Fitting a nanobody to the end of a helix in G39P

A valine sits near the end of a helix, just before the chain turns into a loop and leaves its backbone open to hydrogen bonds. It belongs to our target, the replicative helicase inhibitor G39P N-terminal domain-containing protein from Halobacillus. Every structure and outcome here is computed, and none rests on a binding measurement.

The target: MKYDEAVEVLETMEELFNGKFKITKRKLDVFVPELERMAFIPVMEKLFDYAVVHPFPPTLSDIAVYEPKPNDHLEKMRQWDEEAAKVPEETKRLFEEKFNELLRKVSK

The starting nanobody, numbered sequentially rather than by an antibody scheme: QVQLVESGGALVQPGGSLRLSCAASGFTSPILIMRWYRQAPGKEREWVAGMIVKLGRISYEDSVKGRFTISRDDARNTVYLQMNSLKPEDTAVYYCNVQSGGNYWGQGTQVTVSS

A model of the two together, with the target as the first chain:
Amino acid sequence: MKYDEAVEVLETMEELFNGKFKITKRKLDVFVPELERMAFIPVMEKLFDYAVVHPFPPTLSDIAVYEPKPNDHLEKMRQWDEEAAKVPEETKRLFEEKFNELLRKVSK
Amino acid sequence: QVQLVESGGALVQPGGSLRLSCAASGFTSPILIMRWYRQAPGKEREWVAGMIVKLGRISYEDSVKGRFTISRDDARNTVYLQMNSLKPEDTAVYYCNVQSGGNYWGQGTQVTVSS
Repeated sequence: MKYDEAVEVLETMEELFNGKFKITKRKLDVFVPELERMAFIPVMEKLFDYAVVHPFPPTLSDIAVYEPKPNDHLEKMRQWDEEAAKVPEETKRLFEEKFNELLRKVSK
Repeated sequence: QVQLVESGGALVQPGGSLRLSCAASGFTSPILIMRWYRQAPGKEREWVAGMIVKLGRISYEDSVKGRFTISRDDARNTVYLQMNSLKPEDTAVYYCNVQSGGNYWGQGTQVTVSS
């Protein structure tokens, strides 16, 4: 996933687990590189599935869905496109707005 | 002050129905996630059902799918668990859990399914 998407995952975690998960510069430096190896939409789906069940934040391994090897890329892209169509657009907009605010605070 | 008060637990026969309520009050942040857990004597607490409010995303533990329904009354700030086709295995204390600026637990309500 792209950097902005990785930050959106972390902001979503902060919102869903407020009081038990807080984004810091150190978490961005540690978590974002690992998230950039993962597929955004499948990770967000796992995060929501996790959050429905557990009142505590996940580890990255609990939500990890890595991007496919080159040989499998076309099939995984087709699967991701199908899964992405299921994510409500309103949810994407709400999380993007919060991440833009956070990025401004962190960069200053 | 934040409060979660469960009610509706009772003694019922197998095949019966109950509706649990969880009344939420004193929250200053939006309620984001609502969950039901249960704990039978001598067992660990287990998740039963949950809802992410804004997304309408609802999930159930496999053994209760098709029998239990989680719902919400926005006007009353209340979460419900409709339990149908109750089995002796459903006997437990049922707990409400709410995510809203923090994570909060109710005191529990006893459900007993026995002949």

That valine is target V52. The binder's R35, Y37 and W47 hydrogen-bond to the backbone around it, while its CDR2 loop covers target F48. Each candidate makes replacements in the binder and is compared with the baseline, the best design so far.

What do I52R, G101L and G102F do together? I52 in CDR2 packs against target F48 and V52, and both CDR3 glycines graze target N18. The result is a large predicted loss, with no reliable docking. Putting a charge on a greasy patch may be costly, though the glycine replacements could also matter.

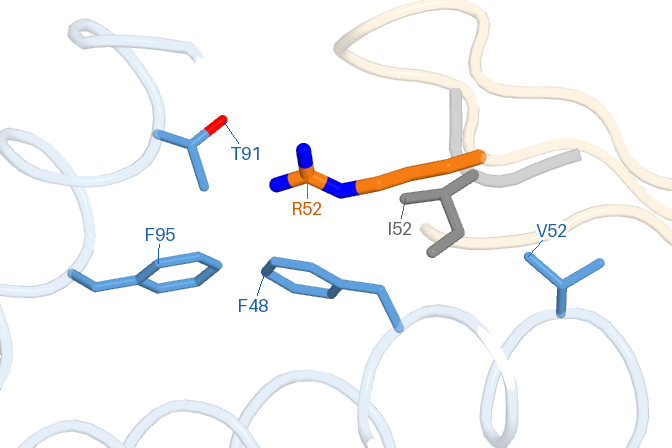
I52R overlaid on the earlier pose near target F48 and V52, with the old side chain gray, the new one orange and target residues blue. Dashes in these pictures mark polar contacts in a single prediction; the text follows the consensus of the predictions, so the two can differ.

How about R35I with G101V and G102N? R35 in CDR1 bonds to the backbone of target A51, V52 and H54, while the glycines skim N18. This brings a large predicted loss and no convincing complex. Isoleucine's side chain cannot donate hydrogen bonds, which is one plausible cause.

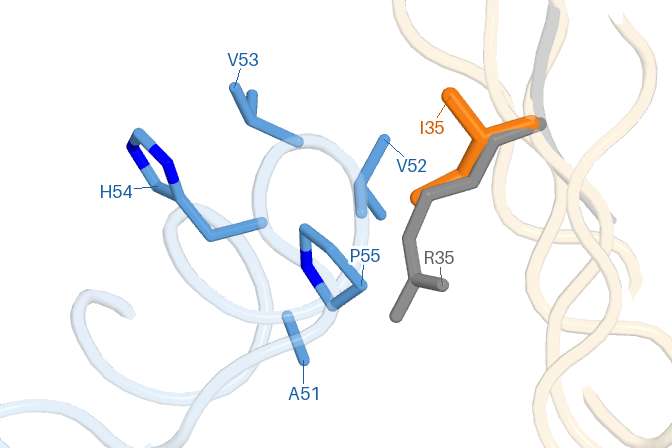
R35I overlaid on the earlier pose beside target A51 through P55.

What happens with L32R? This CDR1 leucine only brushes target E15. A predicted gain follows, and the candidate becomes the baseline. The arginine forms a salt bridge with E15, bonds to its backbone and packs against E15 and L16, while binder Q99 picks up target F17. A long, positive side chain seems well suited to this acidic spot.

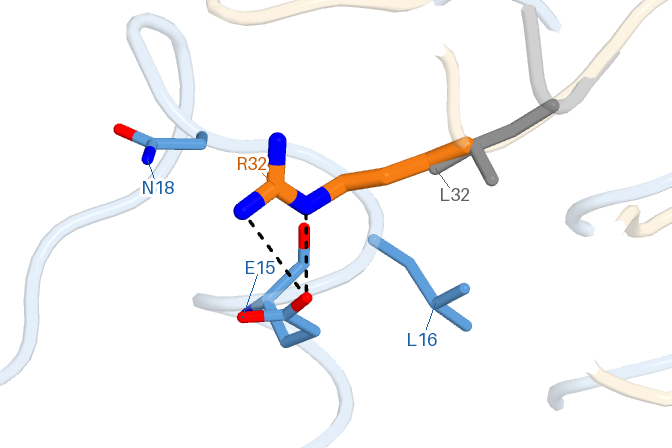
L32R with target E15, L16 and N18.

Does M51F matter? The CDR2 methionine hardly meets target V52. The prediction is essentially unchanged, so methionine stays. The ring makes just as little contact, suggesting a minor role here, although binder R35 stops packing on V52.

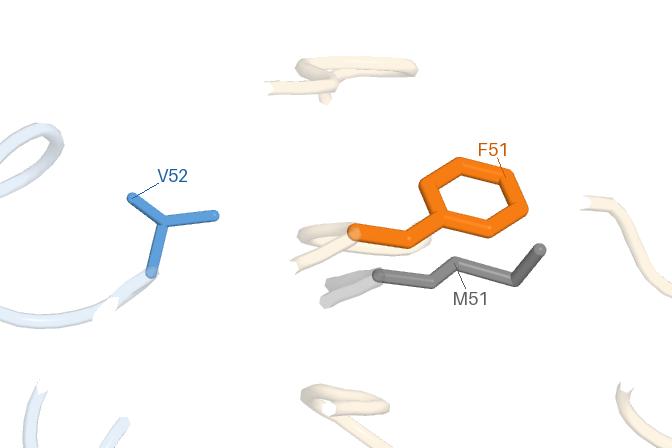
M51F near target V52.

And G50F, next door? This glycine also lies just at the edge of contact with target V52. The predicted loss is large, and no dependable pose emerges. There is probably too little room for a ring where the two proteins meet.

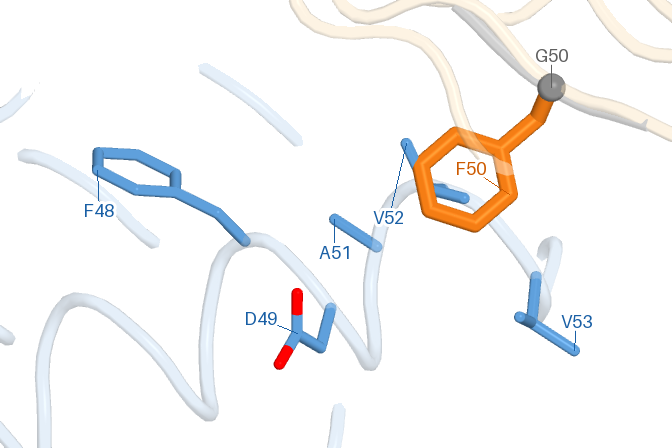
G50F overlaid on the earlier pose near target F48, D49, V52 and V53.

What comes of R32S, G50A and I52G? R32 holds target E15, G50 grazes V52, and I52 packs on F48 and V52. Together they give a large predicted loss, without a trustworthy pose. Removing both a salt bridge and hydrophobic packing likely contributes.

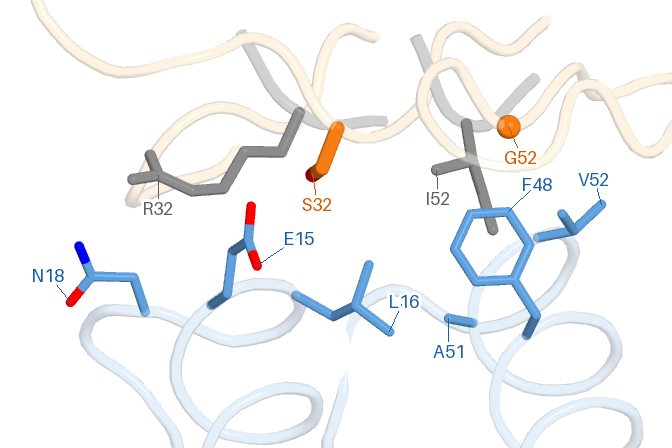
R32S and I52G with target E15, L16, F48 and V52.

How do I33Q, R35I and G102F fare? I33 in CDR1 rests on target L16 and A51, R35 bonds to the A51 and H54 backbone, and G102 pairs its backbone with that of N18. Docking becomes unreliable, a large predicted loss. Each replacement disturbs a working contact, so the blame cannot be assigned.

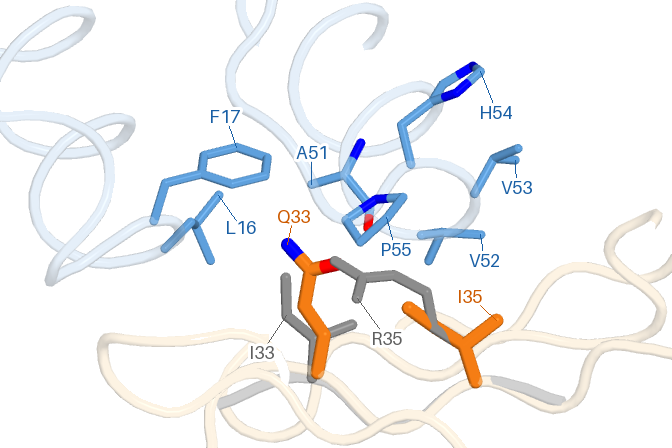
R35I and I33Q overlaid on the earlier pose near target L16, A51, H54 and P55.

What about K54S? This CDR2 lysine has no consistent partner on the target. There is no real predicted change, and the baseline keeps lysine. Serine only brushes target E15, so little appears to be traded.

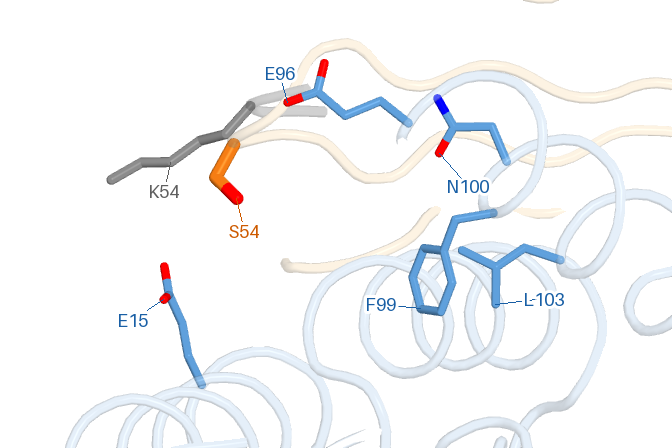
K54S with target E15, E96, F99, N100 and L103.

What does R35Q do alone? Besides its backbone bonds, the arginine packs on target V52, V53 and P55. This single replacement causes a large predicted loss and leaves no credible pose. Glutamine can donate hydrogen bonds, but it is shorter and neutral. The free carbonyls at the helix end probably favor arginine's reach and charge.

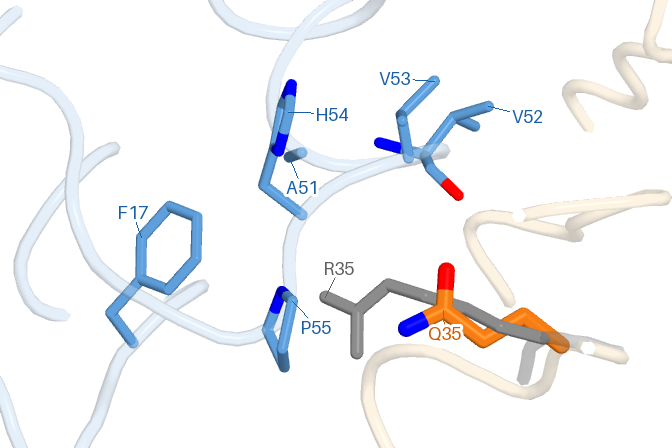
R35Q overlaid on the earlier pose beside target A51 through P55.

What is the effect of I52V? The isoleucine lies against target F48 and V52. Trimming just one carbon produces a large predicted loss. Valine makes only glancing contact with L16, F48 and V52, which suggests that this patch needs a close hydrophobic fit.

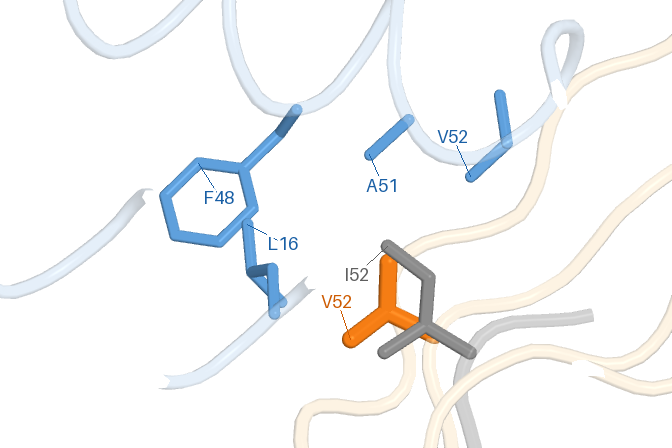
I52V with target L16, F48, A51 and V52.

How does Q99Y play out? The CDR3 glutamine packs on target F17. It is a large predicted loss. Tyrosine bonds to the backbone of target E15 and N18 and packs on L16, F17 and N18. However, binder R32 loses its backbone bond to E15, I33 leaves target A51, and R35 leaves V53. The new contacts apparently come at the expense of CDR1's fit.

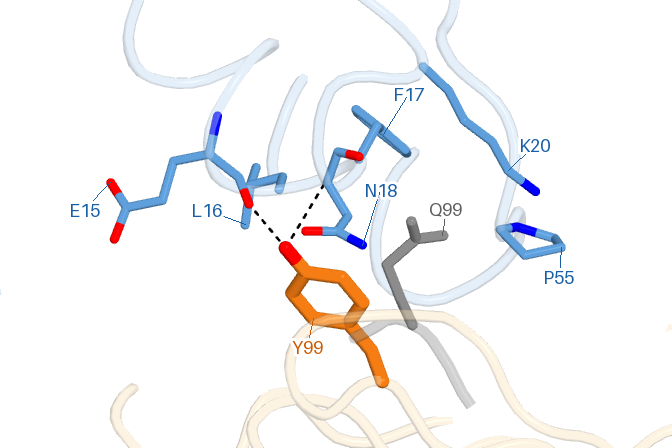
Q99Y with target E15 through N18, K20 and P55.

What if R32K, I33Y and K54R come together? R32 grips target E15, I33 sits on L16 and A51, and K54 has no regular partner. A large predicted loss results, with no reliable placement. Lysine keeps the charge but offers fewer hydrogen bonds, and tyrosine may crowd the isoleucine's space.

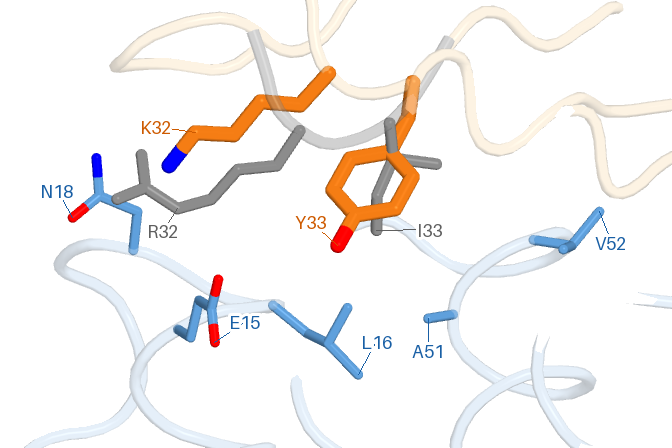
R32K and I33Y with target E15, L16 and A51.

What do S29D, R57W and S59R bring? S29 in CDR1 has no steady contact. In CDR2, R57 forms salt bridges with target E45 and D49 and packs on F48, while S59 skims V52. The trio earns a predicted gain, and all are carried forward. W57 packs on E45 and F48 and hydrogen-bonds to D49. R59 takes over the D49 salt bridge and packs on V52, while D29 stays clear of the target. Binder R35 gives up its packing on V53. Adding an aromatic surface while keeping a charge pair may explain the gain, but no replacement is tested alone.

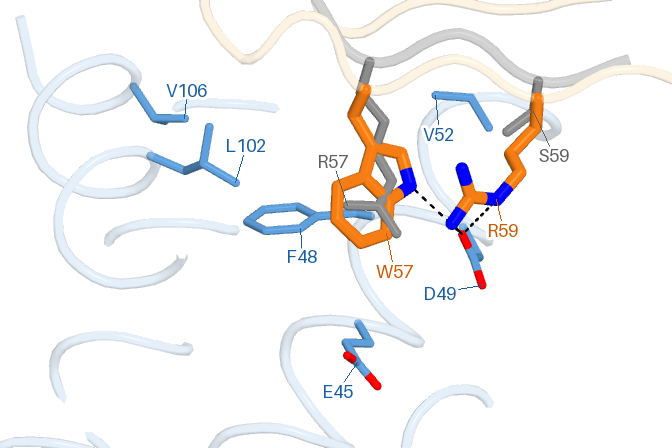
R57W and S59R with target E45, F48, D49 and V52.

Where does Q99P lead? The glutamine still rests on target F17. Here the outcome is a predicted loss. Proline packs on target P55 and its backbone bonds to K20, but binder G102 loses its bond to N18, and both N103 and R35 lose contacts with P55. The rigid ring may reshape CDR3.

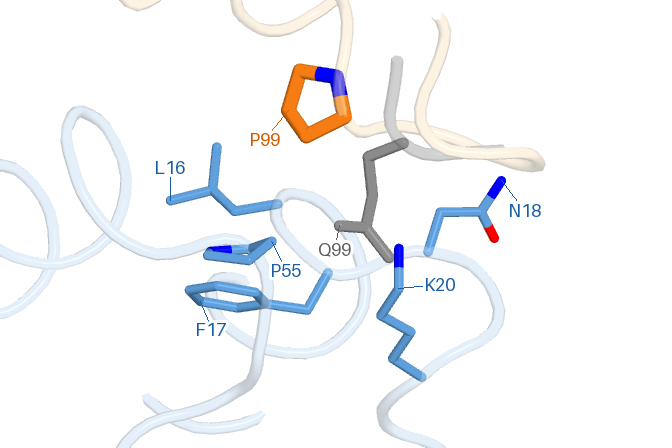
Q99P with target F17, N18, K20 and P55.

What follows from R35Y, G50S and L55Y? R35 holds the backbone at the helix end, G50 grazes target V52, and L55 in CDR2 packs on target F48, L102 and V106. The predicted loss is large, and the nanobody docks differently. Y35 and, faintly, S50 meet target I41, while Y55 packs on target F48, D49 and F99 and bonds to D49. Losing the arginine may have released the original pose.

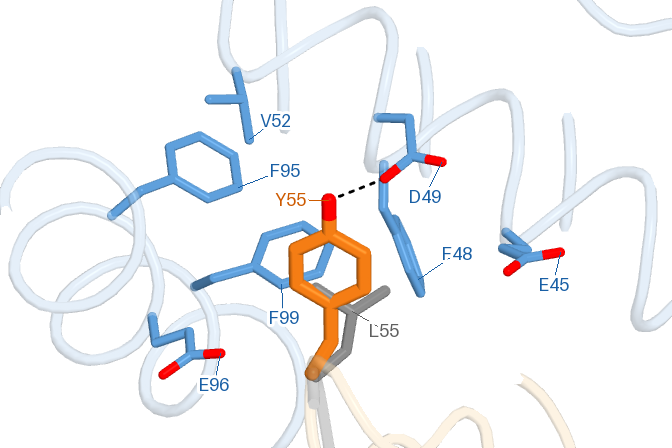
L55Y near target F48, D49 and F99, with the old binder overlaid on the new pose.

How does Q99L compare? Again the glutamine's partner is target F17. Leucine gives a predicted loss. It packs on target L16 instead, and binder G101 gains a bond to N18, but the R32 and G102 bonds to the target backbone disappear. Like tyrosine and proline, it seems to unsettle its neighbors.

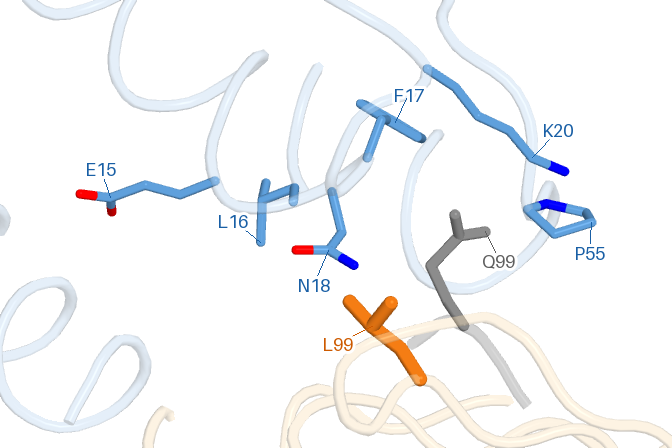
Q99L with target E15, L16, F17 and N18.

What about R32Q, R35I and G101S? R32 pairs with target E15, R35 bonds to A51 and H54, and G101 brushes N18 and G19. No convincing complex forms, a large predicted loss. Both arginines' charges are gone, and the earlier R35Q result suggests that replacing R35 could be enough.

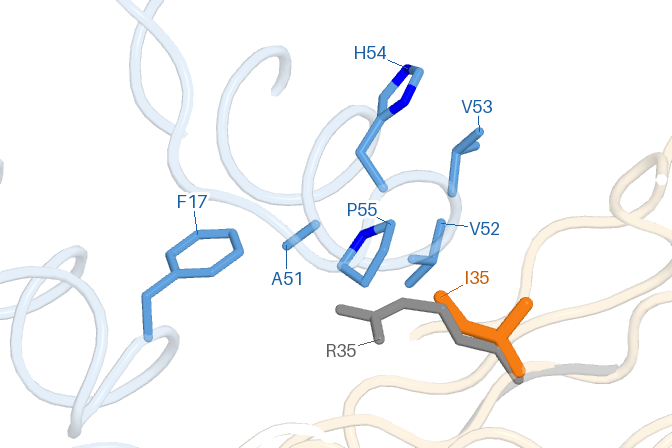
R35I overlaid on the earlier pose near target F17 and A51 through P55.

The best design therefore carries S29D, L32R, R57W and S59R. It shows a large predicted gain over the start, though its modelled interface is only moderately certain.

Its sequence: QVQLVESGGALVQPGGSLRLSCAASGFTDPIRIMRWYRQAPGKEREWVAGMIVKLGWIRYEDSVKGRFTISRDDARNTVYLQMNSLKPEDTAVYYCNVQSGGNYWGQGTQVTVSS

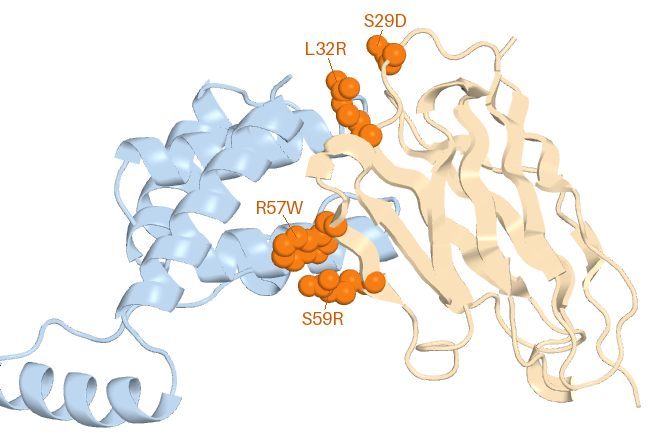
The final complex, with the target pale blue, the binder pale orange and the side chains that differ from the start as orange spheres.

So what does this target want? The predictions favor arginine at binder position 35 to meet the exposed backbone at the helix end, with framework Y37 and W47 bonding alongside. They favor a snug isoleucine at 52 against target F48 and V52, flanked by hydrophobic I33 and L55, although those two are never varied alone. For the acidic edges, they favor arginine at 32 facing target E15, and tryptophan at 57 combined with arginine at 59 around E45, F48 and D49.

In CDR3, the predictions favor glutamine at 99, which leaves binder G102 and N103 bonded to the target backbone. Positions 51 and 54 tolerate the replacements tried. The things to avoid are bulk at 50, a shorter side chain at 52, giving up R35, and new contacts at 99 that cost the neighboring residues theirs.